The target was the protein component of bacterial ribonuclease P, the enzyme that trims the 5′ leader from precursor tRNA. The site spanned helices, strands and loops, with exposed hydrophobic side chains among many lysines and arginines.

Target sequence: MLPKENRLQSRDFKIVYKQGKKYRGKYGMLIVTRNNTEQESRIGFVVSKKIGNAVMRHRMTRILREICRDIFKNREKEKGFKCIYVAFEYCNSSLVLRDELSKHFKNAFRDFKKS

Starting nanobody: EVQLVESGGGVVQPGGSLRLSCAASGFNIDDPGMHWVRQAPGKGPEWVSSIFPYIELTLYADSVKGRFTISRDNSKNTLYLQMNSLRPEDTALYYCARTVPKDGNVLVVDDEDVYSSQGTLVTVSS

Structure prediction before any mutation:
Amino acid sequence: MLPKENRLQSRDFKIVYKQGKKYRGKYGMLIVTRNNTEQESRIGFVVSKKIGNAVMRHRMTRILREICRDIFKNREKEKGFKCIYVAFEYCNSSLVLRDELSKHFKNAFRDFKKS
Amino acid sequence: EVQLVESGGGVVQPGGSLRLSCAASGFNIDDPGMHWVRQAPGKGPEWVSSIFPYIELTLYADSVKGRFTISRDNSKNTLYLQMNSLRPEDTALYYCARTVPKDGNVLVVDDEDVYSSQGTLVTVSS
């Protein structure tokens, strides 16, 4: 389960969605912004119907939340990120999704350190 | 008040084309995205296509990819579905839908709560 402080609030979706830097993979797209004055990093999810039925979408969302919880837990120096992940291809493998998301976050953390 | 009004359906022969429209009011169709869903006689709803304008993303069901094009005109707050090379299996009642939040950190693209109209009927027959 993703901790409440790491959940993107509905009011922040528009800003991240409009302004965020995009990292596209096979199963989805990570959209990232950063405000260095904030203590927490947050993520929200857009779960496309291209994934499949409600059972498949819930399963993939749960896996994604677990991965993001682990990523934010281990990244104390990477604060203030606001993110959206748009899922558009089904995957039920935690290992495969973790590999994709870890690569996206690694690139995003690097890119936002340069600016 | 959110409203969605579909139009542009009709009867066409196989191989023909139609352009569907969905006029929206009460919200901006660019935010966060819009969808087409269809329901064939005797079947459940089938997702067709999605557009997410701010992130320049369009998605299509495999059955319509290459034949259908989703688009919008933000100045008219109207969503479109251009349907080319129509087949008998495309016969269905077509609806538009918006993405709405179900949870503070999840948006669901198939939220049927915003289906507020009768849809527009497309019949493809020889």

Numbering runs sequentially along each chain rather than by an antibody scheme. Initially, the binder's second hypervariable loop (CDR2) and adjoining strand covered target Tyr17, Met29, Ile31 and Phe88, while CDR3 made backbone hydrogen bonds to target Phe45 and Val47. All structures and binding effects described here were computed, not measured.

## Trial 1: Position 54

Binder tyrosine 54, which lay in CDR2 against target Tyr17 and Lys18, was changed to lysine. The variant's predicted grip loosened greatly, and the starting design remained the reference, the best so far. No reliable pose emerged, but losing the ring and placing a positive charge near target Lys14 and Lys18 were both plausible costs.

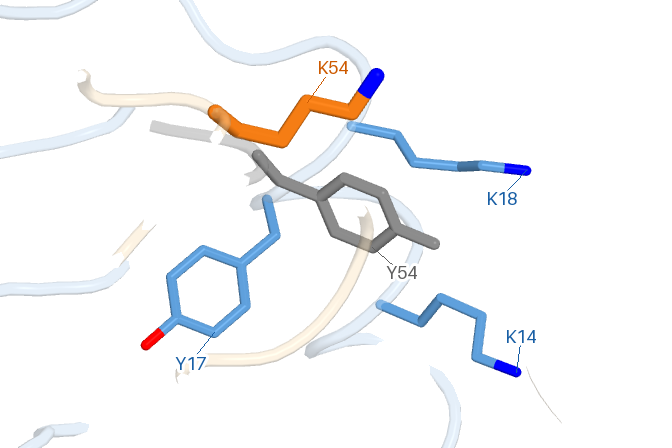
Tyrosine 54 to lysine, with the old side chain gray, the new one orange, and target Lys14, Tyr17 and Lys18 blue. Throughout, dashed lines are the polar contacts of just the one model drawn; a bond that most other predictions lack is treated as absent in the text.

## Trial 2: Position 108

In CDR3, valine 108, which only grazed target Val47, was changed to aspartate. Predicted binding improved, and this became the reference. Asp108 formed a salt bridge with target Arg65, while binder Asp110 lost its bridge to target Arg57. An acid probably made better use of these basic surroundings than a scarcely engaged valine.

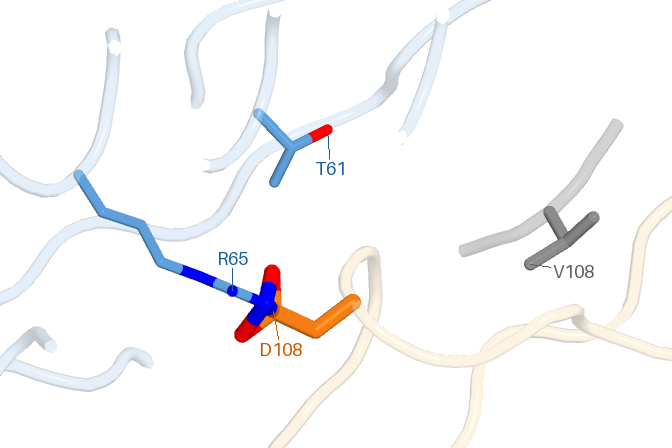
Valine 108 to aspartate near target Thr61 and Arg65, with the old binder superposed on the new pose.

## Trial 3: Position 108

Binder aspartate 108, now paired with target Arg65, was changed to tyrosine. Put simply, the binder was predicted to stick far less tightly, so aspartate stayed. The ring rested on target Val47 and His58, and binder Asn105 and Val106 gained contacts, but apparently none of this made up for the lost charge pair.

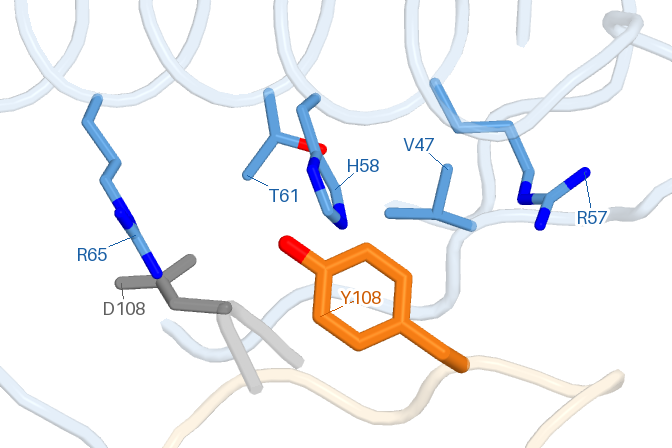
Aspartate 108 to tyrosine near target Val47, His58 and Arg65, with the old binder superposed on the new pose.

## Trial 4: Position 52

Phenylalanine 52 in CDR2, only lightly touching target Tyr17 and Val46 in the reference, was changed to asparagine. The modelled grip neither tightened nor loosened appreciably, and the reference was kept. Asn52 just brushed target Tyr17, and the ring had probably contributed little in this background.

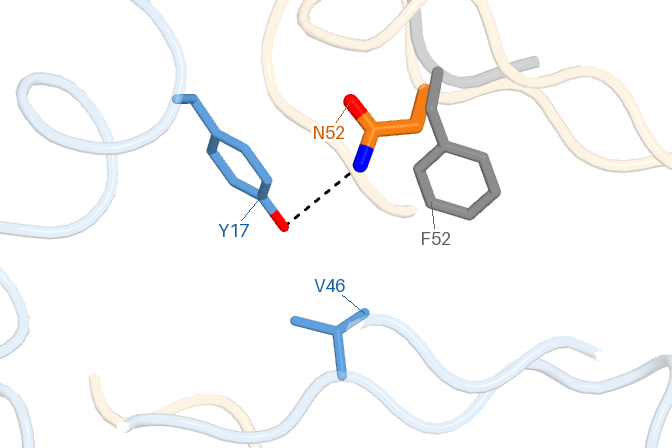
Phenylalanine 52 to asparagine beside target Tyr17 and Val46.

## Trial 5: Positions 56, 58, 105 and 107

Four binder substitutions came together: glutamate 56 to tyrosine and threonine 58 to serine in CDR2, and asparagine 105 to aspartate and leucine 107 to isoleucine in CDR3. The first two residues had no persistent target contact, Asn105 grazed target Arg7, and Leu107 lay against target Gly44. Computed binding improved, and all four entered the reference.

Tyr56 and Ser58 likewise found no steady partner. Asp105 settled against target Arg7, while Ile107 met target Phe13 and made a backbone hydrogen bond with target Phe45. Charge complementarity and a better seated CDR3 could explain the gain, although no substitution was tested alone.

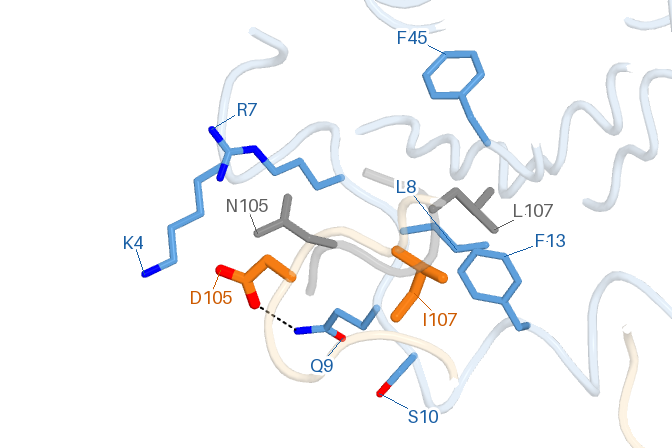
Leucine 107 to isoleucine and asparagine 105 to aspartate near target Arg7, Phe13 and Phe45.

## Trial 6: Position 59

Leucine 59, on the strand leaving CDR2 and in contact with target Lys50 and Phe88, was changed to glycine. The binder was expected to stick much less tightly, and leucine was retained. No dependable pose was found. Glycine presumably removed the hydrophobic contact and may also have made the strand more flexible.

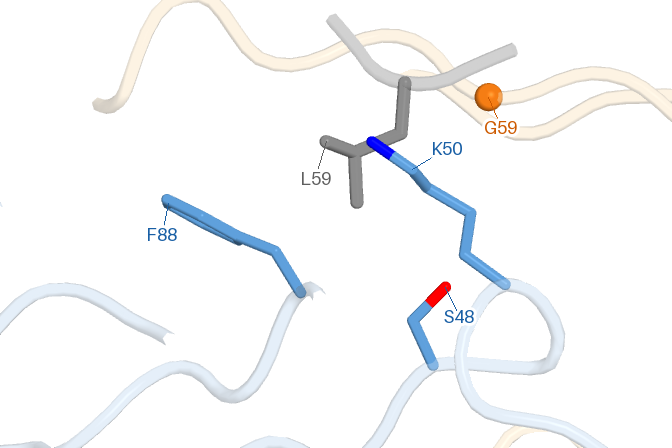
Leucine 59 to glycine beside target Ser48, Lys50 and Phe88.

## Trial 7: Position 54

Binder tyrosine 54, still against target Tyr17 and Lys18, was changed to arginine. The predicted grip slackened sharply, leaving the reference unchanged. The pose shifted: Arg54 hydrogen-bonded to target Ser10 and, backbone to backbone, to target Lys14. Other contacts formed, but binder Asp31 lost its salt bridge to that lysine, and binder Ile55 left target Lys22. A flexible cation seemed a poor replacement for the ring on this basic helix.

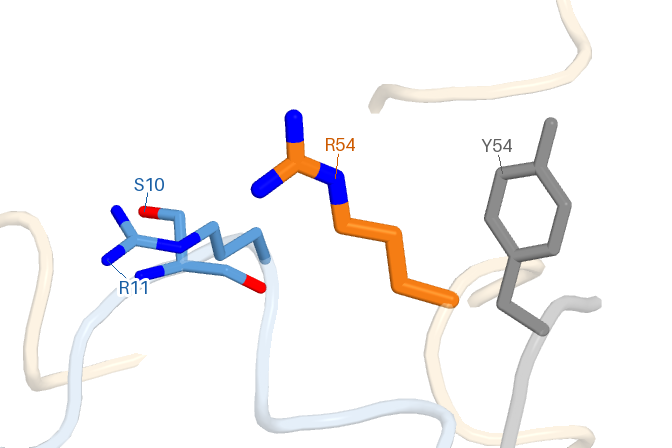
Tyrosine 54 to arginine near target Ser10 and Arg11, with the old binder superposed on the new pose.

## Trial 8: Positions 105, 107, 108 and 111

CDR3 received aspartate 105 to alanine, isoleucine 107 to valine, aspartate 108 to leucine and aspartate 111 to leucine. On the target, Asp105 had touched Arg7, Ile107 had engaged Phe13 and Phe45, Asp108 had paired with Arg65, and Asp111 had skimmed Lys49. Predicted binding suffered badly, and the set was dropped. There was no trustworthy pose. Stripping three acids from a loop facing basic residues was a likely cause, though the smaller valine may have contributed.

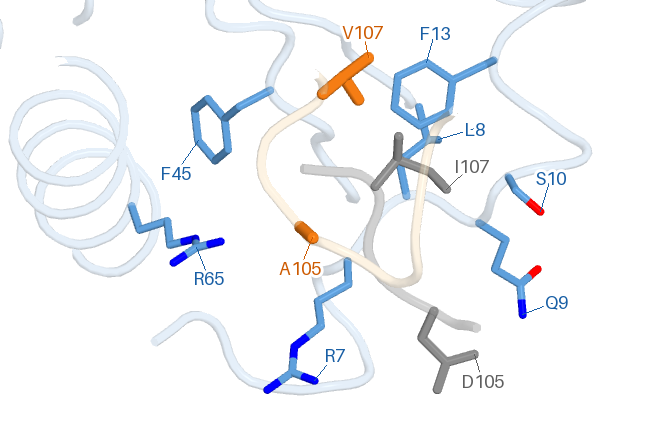
Isoleucine 107 to valine and aspartate 105 to alanine near target Arg7, Phe13, Phe45 and Arg65, with the variant superposed on the earlier pose.

## Trial 9: Positions 55, 59, 109 and 111

This binder combined isoleucine 55 to glutamate, leucine 59 to phenylalanine, valine 109 to tyrosine and aspartate 111 to phenylalanine. Ile55 had nestled among target Tyr17, Lys22, Met29 and Ile31, and Leu59 against target Lys50 and Phe88. In CDR3, Val109 had covered target Val46 and Val47, while Asp111 just reached target Lys49.

The variant was predicted to hold far less tightly and was discarded. It could not be placed with confidence. A charge in a largely hydrophobic patch, or crowding by three new rings, might have been responsible, but their effects could not be separated.

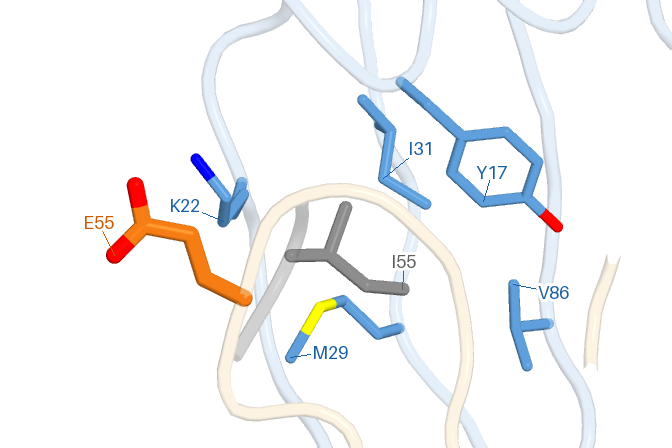
Isoleucine 55 to glutamate among target Tyr17, Lys22, Met29 and Ile31, with the variant superposed on the earlier pose.

## Trial 10: Position 54

Binder tyrosine 54, the partner of target Tyr17 and Lys18, was changed to glutamine. The computed grip weakened greatly, so tyrosine stayed. Gln54 kept both neighbors, although some CDR3 contacts rearranged. Since a neutral side chain fared poorly too, loss of the broad aromatic surface was a likelier common explanation at this position than charge repulsion.

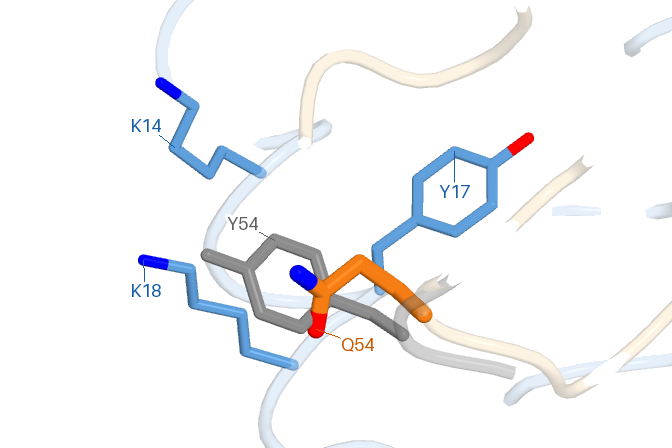
Tyrosine 54 to glutamine beside target Lys14, Tyr17 and Lys18.

## Trial 11: Position 108

Binder aspartate 108, bridged to target Arg65, was changed to glutamate. Modelled binding suffered heavily, and the reference stood. Glu108 touched target Val47 and paired with target Arg57, while binder Asp103 took up the bridge to Arg65. Farther away, binder Tyr60 and Asp62 lost their hydrogen bond and salt bridge to target Lys50. Charge alone was apparently insufficient, and the extra methylene may have disturbed how the binder sat.

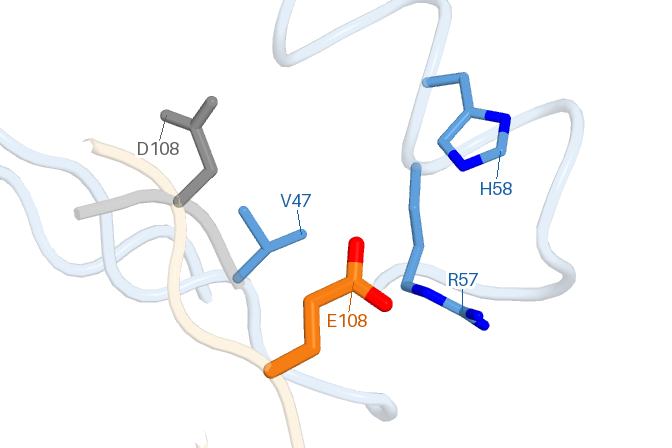
Aspartate 108 to glutamate near target Val47, Arg57 and His58, with the old binder superposed on the new pose.

## Trial 12: Positions 31, 32, 55 and 57

CDR1 received aspartate 31 to asparagine and proline 32 to tyrosine, and CDR2 isoleucine 55 to methionine and leucine 57 to isoleucine. On the target, these residues had respectively engaged Lys14, Tyr17, the patch around Met29, and Phe88. The binder was expected to stick much more weakly, and none was kept.

Asn31 touched target Lys14 without a salt bridge, and Tyr32 had no lasting contact. Met55 kept target Tyr17 and Ile31 but lost Lys22 and Met29, while Ile57 moved from target Phe88 to Met29. Binder Lys65 also approached the like-charged target Lys50. Poorer electrostatics and packing may have shared the blame.

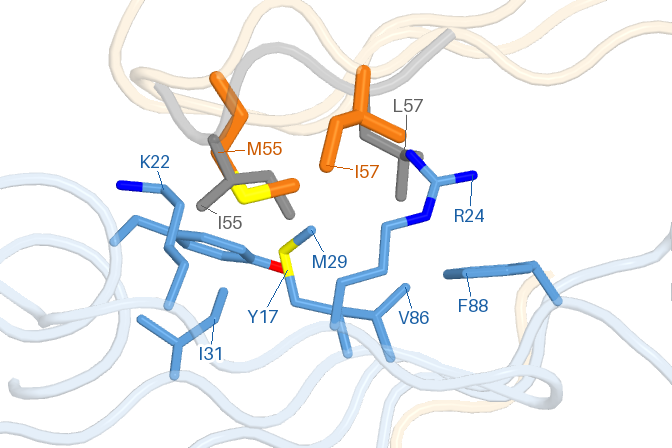
Isoleucine 55 to methionine and leucine 57 to isoleucine near target Tyr17, Lys22, Met29, Ile31 and Phe88.

## Trial 13: Position 32

Proline 32 in CDR1, which leaned on target Tyr17, was changed to leucine. The predicted grip tightened, and this became the reference. Leu32 itself made no consistent target contact, so the gain had no direct explanation. Binder Pro53 now met target Tyr17 and binder Asp105 hydrogen-bonded to the backbone of target Leu2, while binder Val109 left target Val47. Removing proline perhaps let the loops settle differently.

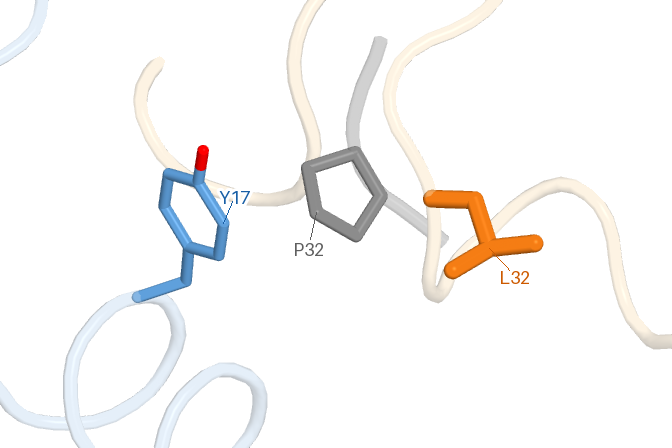
Proline 32 to leucine near target Tyr17.

## Trial 14: Position 59

Binder leucine 59, still against target Lys50 and Phe88, was changed to asparagine. Predicted binding suffered, and leucine stayed. Asn59 hydrogen-bonded to target Ser48 and still touched Lys50, but no longer reached Phe88. Binder Tyr60 and Asp62 also let go of target Lys50. The new hydrogen bond probably could not repay these losses.

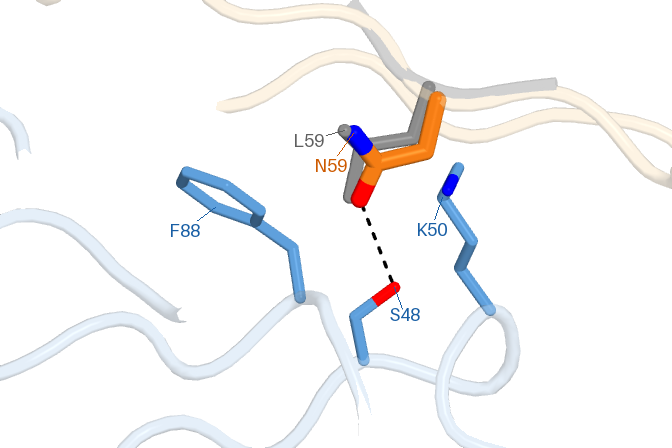
Leucine 59 to asparagine beside target Ser48, Lys50 and Phe88.

## Trial 15: Position 59

Binder leucine 59, with the same target partners, was changed to methionine. This binder was predicted to stick far less tightly and was set aside. Met59 touched target Ser48, Lys50 and Phe88, but binder Leu57 lost target Val86, and binder Asp62 lost its bridge to target Lys50. Leucine's branched shape may have helped position its neighbors, though the contacts did not explain why methionine cost more than asparagine.

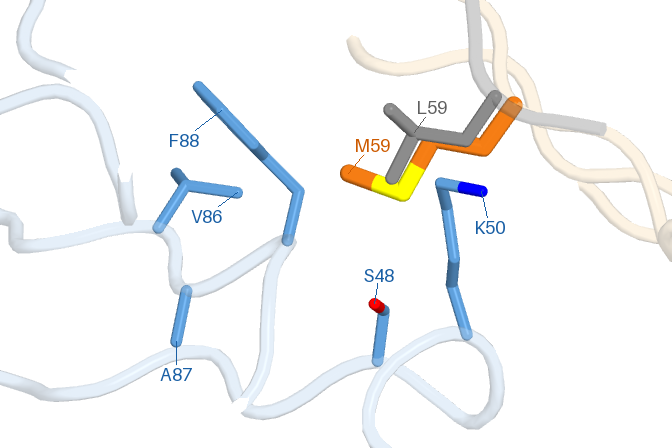
Leucine 59 to methionine beside target Ser48, Lys50, Val86 and Phe88.

## The best design

The reference from trial 13 was best overall, with a confidently modelled interface and far better predicted binding than the start. It carried proline 32 to leucine, glutamate 56 to tyrosine, threonine 58 to serine, asparagine 105 to aspartate, leucine 107 to isoleucine and valine 108 to aspartate.

Final sequence: EVQLVESGGGVVQPGGSLRLSCAASGFNIDDLGMHWVRQAPGKGPEWVSSIFPYIYLSLYADSVKGRFTISRDNSKNTLYLQMNSLRPEDTALYYCARTVPKDGDVIDVDDEDVYSSQGTLVTVSS

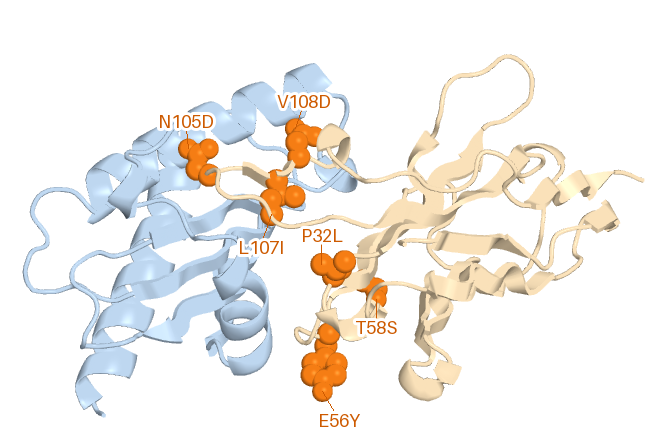
The whole final complex, with the target pale blue, the binder pale orange, and side chains differing from the start as orange spheres.

## What the predictions favored

Around CDR2, the predictions favored closely fitting aromatic and branched side chains: tyrosine at 54 against target Tyr17 and Lys18, and leucine at 59 against target Lys50 and Phe88. Binder Ile55 and Leu57 covered the hydrophobic surface between them, though they were only varied in groups. Leucine was preferred to proline at 32, apparently indirectly.

In CDR3, they favored an acidic loop, with Ile107 resting on target Phe13 and bonding through its backbone to target Phe45 and Val47. In the final model, binder Asp105 paired with target Arg65, Asp108 now with target Arg57, and Asp110 with target Lys49 and Arg57. Aspartate's short reach at 108 therefore seemed more important than which arginine it met. Outside this loop, binder Asp31 and Asp62 held target Lys14 and Lys50.

The predictions argued against flexible polar or basic residues at 54, larger residues at 108, and combinations that stripped acids from CDR3. Even conservative exchanges, glutamate at 108 or methionine at 59, carried large predicted costs.